# Side-chain requirements of an antibody Fv against a putative Se/S carrier protein-like domain

## The sequences and the site

The target was a putative Se/S carrier protein-like domain-containing protein from Eubacteriales, possibly a single domain of it, with the sequence: MDKYYILTFQNTLGAINGESTLKERKMKIEIMPTPTSITKSCGISIKVKNEDIDEIKKLASENKINIKNVYFKDDYGYKICEF

The starting binder was an antibody Fv with these heavy and light variable domains: VH: QVQLQESGPGLVKPSETLSLTCTVSGFSLSDHDGHWVRQAPGKGLEWLGVINSDGDPDYNTPFTSRLTISVDTSKNQFSLKLSSVTAADTAVYYCARLMDRDGEHWGQGTLVTVSS VL: EIVLTQSPDFQSVTPKEKVTITCRASQSVRKNLHWYQQKPDQSPKLLIKHVSTLQSGIPSRFSGSGSGTDFTLTINSLEAEDAATYYCQQTNNQTVTFGQGTKLEIK

Predicted complex (target, then binder):
């Protein structure tokens, strides 16, 4: 079972900017609907690899990506992460 | 086919509330954001704000005290209310889907005049 | 607040000439800078996204360059239909700002 992170955003401007930023850094990402277990409404999220999360934290701290929440997926579902 | 259509009164009296609705077809507001932009006659574009599918807005700073943007995903509509209007609020108001992965689309715009 | 300042405000240009419009941001917007064209009585049309990505259906005579705070829209060999007002737009901080516009006329 693969474990992974997803990034959520306040609005689509944030998501599009985030996608562009992560692609510039040559990260492998997957755009996906935000899982309904996290929110009642559909939104856009970015699935990222575990090895990229520390660099993504750095980008967020530098205001290069505006992440609303980070969730970690395991066998039991999605867990919100301190970010 | 994606379409956004603005509707509402074209004339609003000073000090009253300007109210517009954007009716959306060809995509669902449960999956996308709605934006409002205005343009005073002969002037440039001014972004007012955005509403996400959860009903959480972000407003352009000068408008935070007067502007309310809301969404009704069951009707596929989002709306704008701007309180305490003056002649400076006379403009063409556009609703739009901006910078979206599925493409950018604008309504045709509607002129709202603030006059006694 | 990020302010975008365009130059020039107005330019009268002979067909087939090269046109350069600049946009300066009050702080870095990295590559989150976009260009729009607006003709009279029409909605704005997105020309270029993320500095240099030409949108589908936009003629190749349009190009964009820059990063950070200084950006340029170039029209190589102006056509009569390019008479319009041009705006830069930034989306760096989940908000949107437009430049004041540059109006191009044909001599």

Numbering is sequential along each chain and follows no antibody scheme. Binder residues are marked heavy or light, and all others belong to the target. All structures and binding effects described here came from computation rather than measurement.

In the starting model, the site centred on target residues Gln10 to Gly14, where a loop runs into a helix. Heavy Asp33, heavy Asn52 and heavy Asp58 formed hydrogen bonds along this stretch, while side chains from both chains surrounded Leu13. Farther out, heavy Asp56 formed a salt bridge with Lys68, and heavy Arg101 formed one with Glu19. Each mutant was compared with its parent, the best design available at that point.

## Contacts around the start of the target helix

The first mutant combined heavy Asn52→Leu + light Gln94→Thr. The asparagine, in CDR-H2, had hydrogen-bonded to the backbone of Gln10, and the glutamine, in CDR-L3, had rested against Gly14 and Asn66. This mutant showed a large loss of predicted affinity, and its position on the target could not be modelled reliably. Leucine cannot make a side-chain hydrogen bond and threonine has less reach than glutamine, so either mutation, or both, could have been responsible.

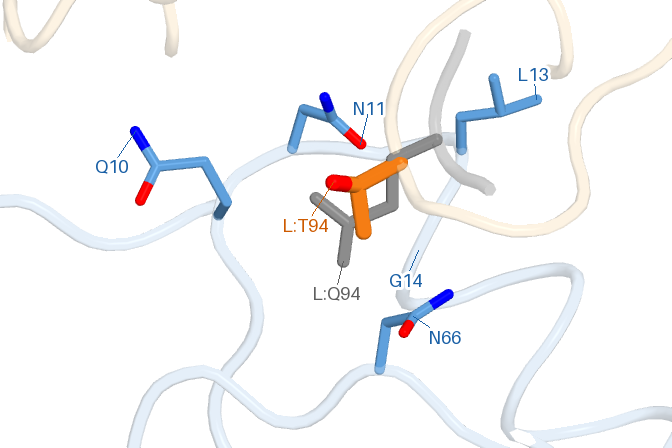
Light Gln94→Thr is shown with the old side chain in gray, the new one in orange, and target residues including Gly14 and Asn66 in blue. Each close-up shows one of several predicted models, with close polar atoms joined by dashes; only those that persist from model to model count as bonds in the text.

Heavy Asp33→Glu lengthened a CDR-H1 residue that lay against Asn11 and Thr12 and hydrogen-bonded to both the backbone and the side chain of Thr12. The change was predicted to be neutral for binding and was not kept. Glutamate reproduced these interactions, although light Val96 lost contact with Leu13. The preserved carboxylate probably explained the tolerance.

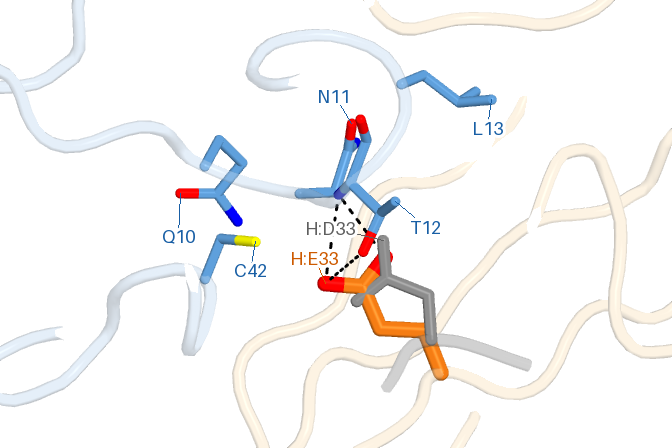
Heavy Asp33→Glu is shown beside target Gln10 to Leu13 and Cys42.

Heavy Asp33→Asn instead kept the size of this partner of Asn11 and Thr12 while removing its charge. The computed outcome for binding was a steep decline, with no dependable model of the complex. A carboxylate accepts hydrogen bonds through both oxygens and suits the partial positive charge at the start of a helix, so a neutral amide was plausibly a poor substitute.

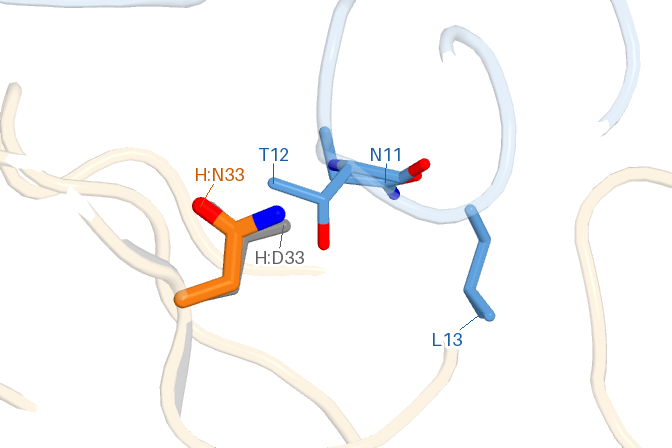
Heavy Asp33→Asn is overlaid on the parent's pose near target Asn11, Thr12 and Leu13.

Light Gln94→His placed a ring where the glutamine had met Gly14 and Asn66. In short, binding was expected to be worse. The binding geometry was uncertain, so no particular contact could be blamed, although a rigid imidazole may fit this surface less readily than a flexible amide side chain.

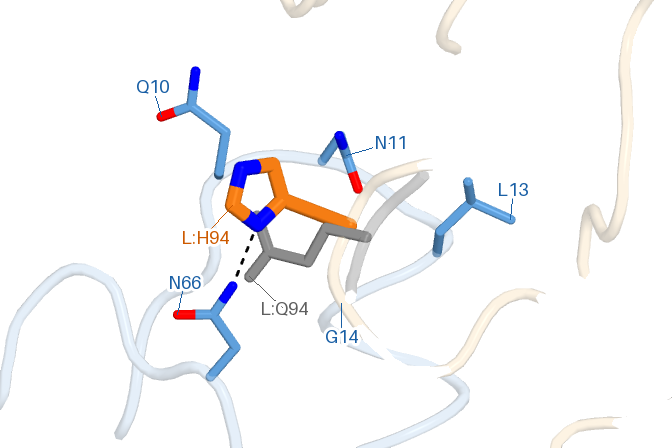
Light Gln94→His is shown with target Gln10, Asn11, Leu13, Gly14 and Asn66.

Heavy Met99→Gly removed a CDR-H3 side chain that had leaned on Leu13. Predicted affinity stayed level with that of the parent, which was retained. The glycine backbone hydrogen-bonded to Thr12, and heavy Ser53 gained a hydrogen bond to Ser41. Meanwhile, light Asn32 lost its bond to Asn17 and light Val96 left Leu13. The new polar interactions may have offset these losses.

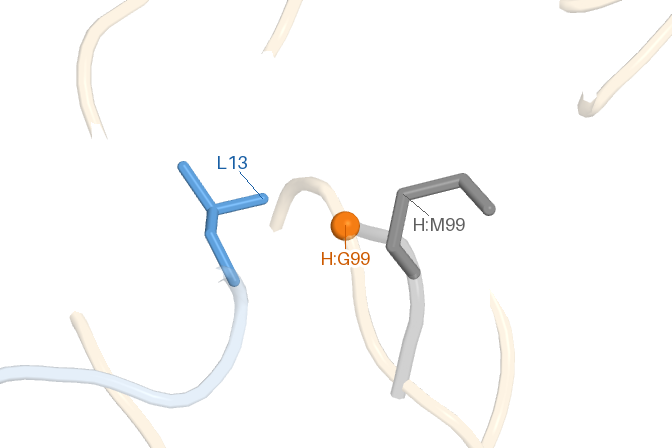
Heavy Met99→Gly is shown next to target Leu13.

## The rim of the interface

Heavy Asp31→Pro + heavy Ser53→Ile altered CDR-H1 and CDR-H2 together. The aspartate had made no persistent contact with the target, and the serine had only grazed Ser41. The pair was predicted to hurt binding, and no well-defined complex emerged. Proline restricts the backbone and isoleucine adds branched bulk close to it, so either might have disturbed its loop, but their effects were not separated.

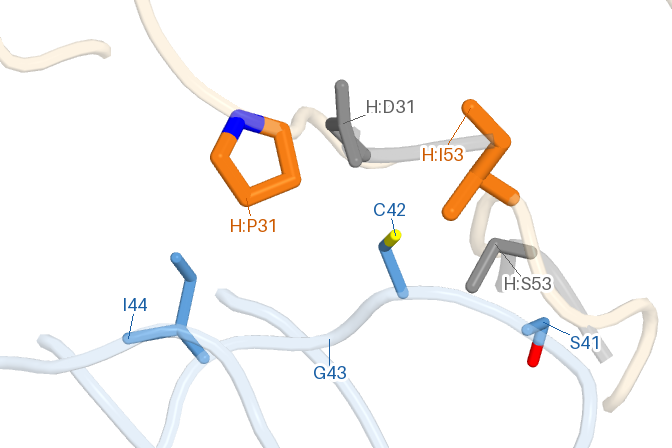
Heavy Asp31→Pro + heavy Ser53→Ile is overlaid on the parent's pose beside target Ser41 to Ile44.

Heavy Ser53→Tyr replaced the same marginal neighbour of Ser41 with an aromatic residue. The modelled outcome for binding was essentially no change, and the serine stayed. Tyrosine lay against Cys42 and Gly43, while light Val96 lost its contact with Leu13. There was evidently room for a large side chain, but the added surface seemed to bring no net benefit.

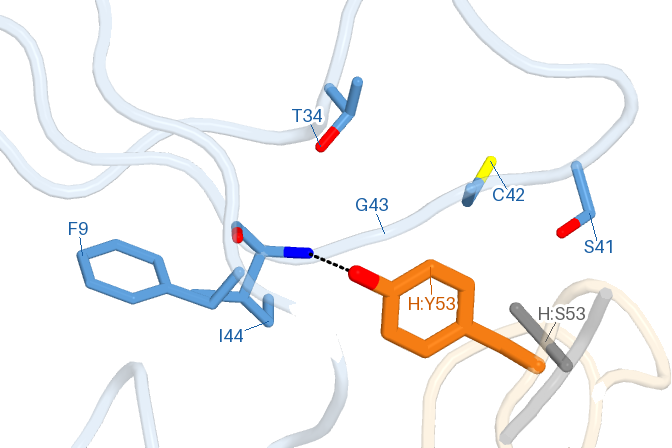
Heavy Ser53→Tyr is shown among target residues including Ser41, Cys42 and Gly43.

Light Arg30→Gly removed a CDR-L1 side chain that had hydrogen-bonded to the backbones of Asn63 and Lys64 and rested on the latter residue. In brief, the prediction was for unchanged binding, and the mutation was set aside. Glycine made no lasting contact with the target. The arginine's bonds may have been worth little because they competed with water and required a flexible side chain to be held still.

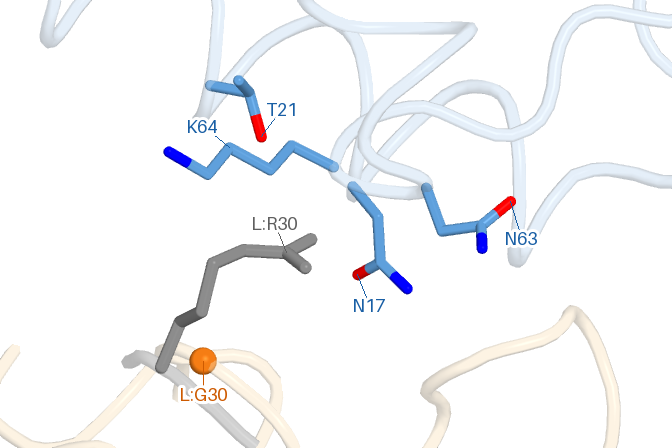
Light Arg30→Gly is shown with target Asn17, Thr21, Asn63 and Lys64.

Heavy Arg101→Lys changed the CDR-H3 residue that touched Ile16 and Ile31 and formed the salt bridge with Glu19. The mutant roughly matched the parent in predicted affinity, leaving the starting design in place. Lysine contacted Ile44 instead of those partners. Heavy Asp33 also lost its packing against Thr12, and light Arg30 lost its bond to Asn63. The Glu19 salt bridge thus appeared dispensable.

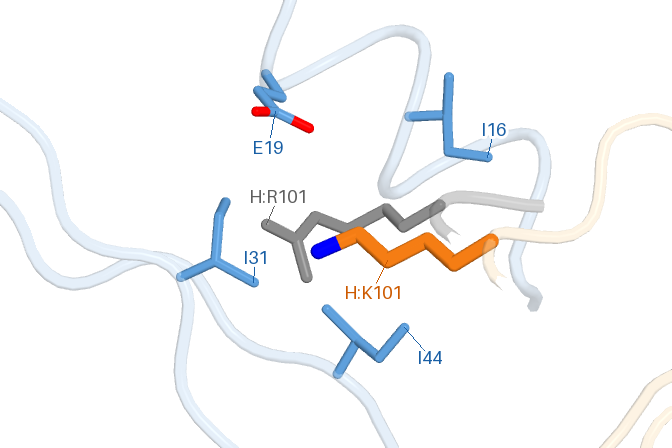
Heavy Arg101→Lys is shown with target Ile16, Glu19, Ile31 and Ile44.

## CDR-H2 and its neighbours

Heavy Val50→Ile enlarged a CDR-H2 residue that had only brushed Asn11. The change was predicted to help binding, and this mutant became the parent. Isoleucine reached both Asn11 and Leu13. Its extra carbon probably filled a small space at the centre of the interface without introducing a polar group that needed a partner.

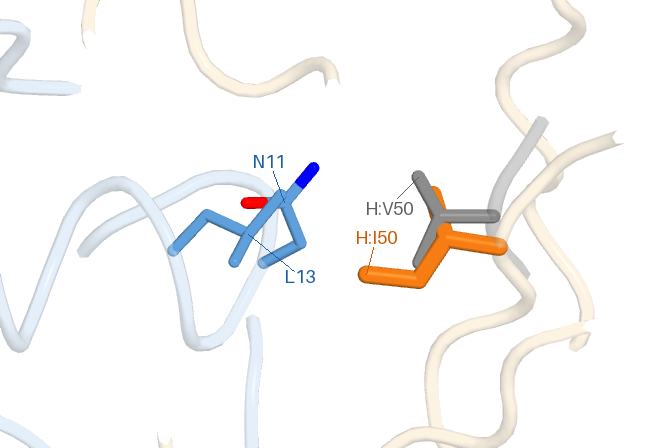
Heavy Val50→Ile is shown beside target Asn11 and Leu13.

Heavy Asp56→Glu was made on this new parent, in whose model the aspartate made only glancing contact with Gln10 and Lys40 and lacked its earlier salt bridge. The computed outcome for binding was an improvement, and the mutation was carried forward. Glutamate lay against Lys40 and formed a salt bridge with Lys68. Elsewhere, the backbone of light Thr91 replaced light Asn32 as a hydrogen-bond partner of Asn17, and light Val96 lost contact with Leu13. The longer side chain probably brought its charge to Lys68 more easily.

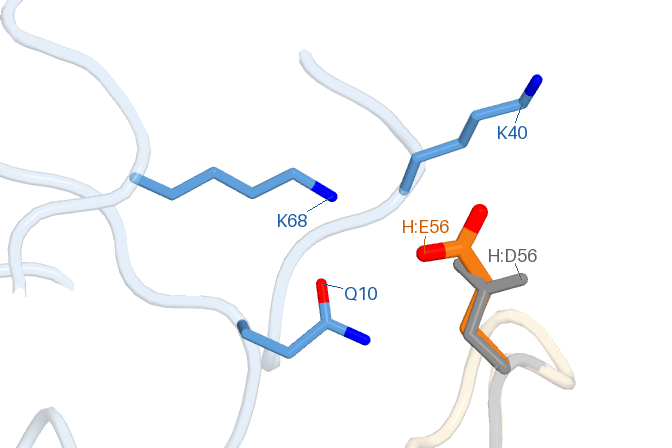
Heavy Asp56→Glu is shown with target Gln10, Lys40 and Lys68.

Heavy Asp33→Glu was then repeated on the parent carrying heavy Ile50 and heavy Glu56, where the aspartate still engaged Asn11 and Thr12. Put briefly, weaker binding was expected. Glutamate kept the local contacts, but the Fv shifted on the target. Heavy Ile50 left Leu13, and heavy Asn52 and heavy Asp54 lost their bonds to the backbones of Gln10 and Lys40, respectively. New contacts from heavy Asn52 to Gln10 and Asn11, and from heavy Ser53 to Ser41, apparently did not compensate. The effect of the extra length therefore seemed to depend on the surrounding residues.

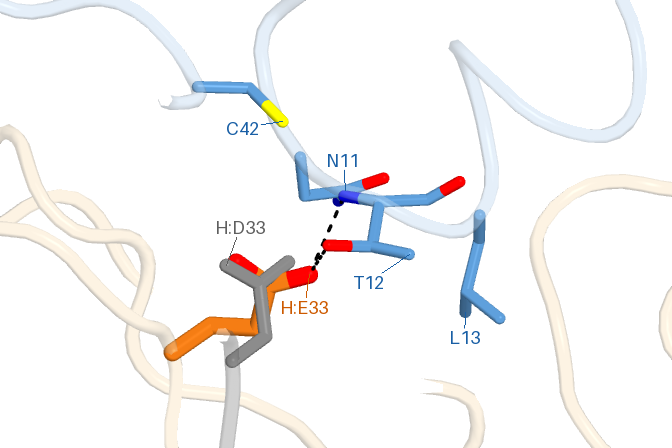
Heavy Asp33→Glu is shown with target Asn11, Thr12, Leu13 and Cys42.

Heavy Asp33→Tyr exchanged the acid facing Asn11 and Thr12 for a bulky, uncharged ring. This mutant suffered a large loss in predicted affinity and could not be placed on the target with confidence. Together with the asparagine mutant, it suggested that the position needed a carboxylate, although crowding may also have contributed here.

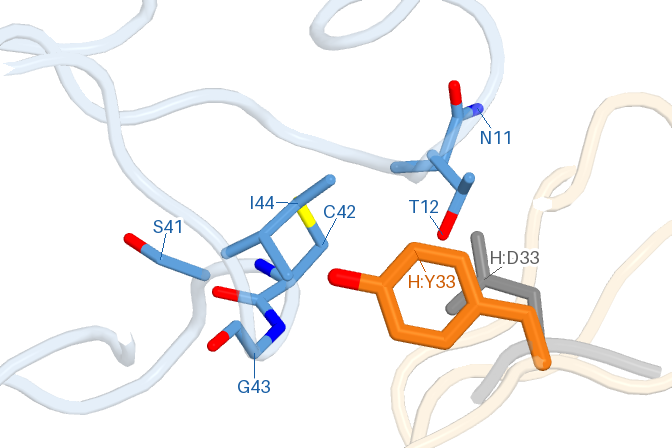
Heavy Asp33→Tyr is overlaid on the parent's pose near target Asn11, Thr12 and Ser41 to Ile44.

Heavy Asp33→Glu + heavy Asp54→Glu lengthened two acids at once. The first had held Asn11 and Thr12, while the second, in CDR-H2, had touched Lys40 and hydrogen-bonded to the backbones of Lys40 and Ser41. The combination was predicted to help binding greatly, and it became the parent.

The Fv again shifted, with heavy Glu33 preserving the Asn11 and Thr12 contacts and heavy Glu54 forming a hydrogen bond to Ser41 and a salt bridge with Lys68. Heavy Trp47, a framework residue, met Leu13 as heavy His35 and heavy Ile50 withdrew from it. Heavy Glu56 moved its packing from Lys40 to Gln10, and heavy Met99 reached Ile16. Because heavy Asp33→Glu alone had been unfavourable on the same parent, heavy Glu54 made the difference in that setting, perhaps by anchoring the shifted pose. It was never tested alone, so whether it needed heavy Glu33 remained unknown.

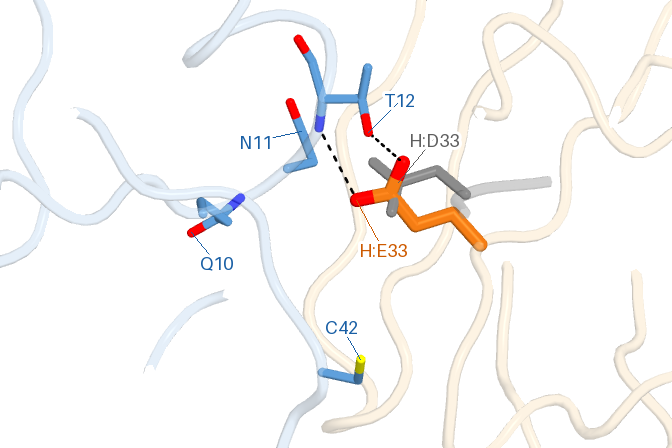
Heavy Asp33→Glu is shown in the double mutant beside target Gln10, Asn11, Thr12 and Cys42.

Heavy Glu54→Thr + light Thr91→Met replaced the acid bound to Ser41 and Lys68 and enlarged a CDR-L3 residue that had only skimmed Leu13 and Ile16. The predicted outcome for binding was a decline. Heavy Thr54 scarcely reached Ser41 and made no salt bridge. Light Met91 and heavy Ile50 both contacted Leu13, but heavy Met99 lost Leu13 and Ile16, and light Gln94 traded its packing against Gly14 for a hydrogen bond to that residue's backbone. Both the missing charge and the rearrangement around Leu13 were plausible causes, and this mutant could not distinguish them.

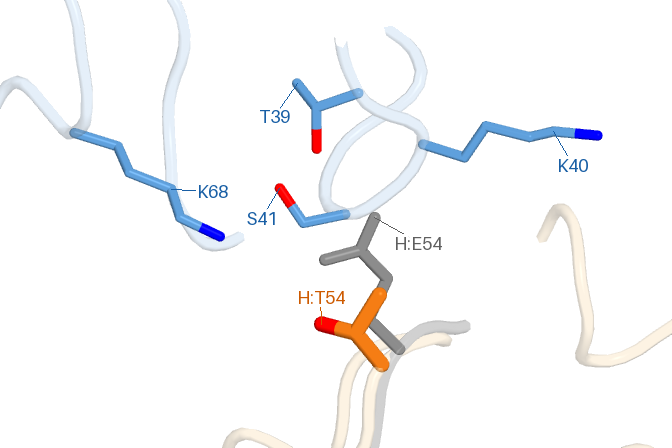
Heavy Glu54→Thr is shown with target Thr39, Lys40, Ser41 and Lys68.

## The interface as a whole

The best design overall carried heavy Asp33→Glu + heavy Val50→Ile + heavy Asp54→Glu + heavy Asp56→Glu. It was predicted to bind far better than the starting design, and its interface was modelled with confidence.

Its sequence was: VH: QVQLQESGPGLVKPSETLSLTCTVSGFSLSDHEGHWVRQAPGKGLEWLGIINSEGEPDYNTPFTSRLTISVDTSKNQFSLKLSSVTAADTAVYYCARLMDRDGEHWGQGTLVTVSS VL: EIVLTQSPDFQSVTPKEKVTITCRASQSVRKNLHWYQQKPDQSPKLLIKHVSTLQSGIPSRFSGSGSGTDFTLTINSLEAEDAATYYCQQTNNQTVTFGQGTKLEIK

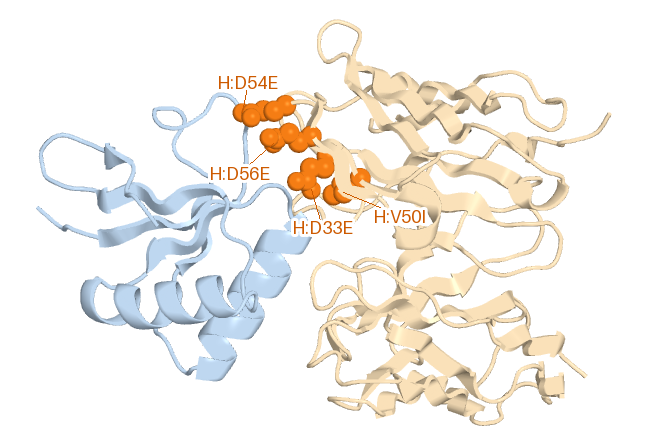
The final complex is shown with the target in pale blue, the binder in pale orange, and the side chains that differ from the start as orange spheres.

The predictions favoured a binder that gripped the start of the target helix with a carboxylate at heavy position 33, supported by hydrogen bonds from heavy Asn52 and heavy Asp58 to the preceding loop. They favoured isoleucine over valine at heavy position 50, and glutamates long enough to reach Lys68 at heavy positions 54 and 56, the former paired with heavy Glu33. In the best model, heavy Trp47, heavy Met99 and light Val96 gave Leu13 a hydrophobic surround, and light Gln94 reached across Gly14 to Asn66.

Single mutations at heavy positions 53, 99 and 101 and light position 30 made little predicted difference, but they were tested only on the starting design. Light Arg30 later engaged Asn17, Ser20, Thr21 and Glu24, so its tolerance may not carry over. The predictions argued most clearly against uncharged residues at heavy position 33, and also against histidine at light position 94. They further disfavoured lengthening heavy Asp33 on its own once heavy Ile50 and heavy Glu56 were present, suggesting that the acids on this face are best chosen together.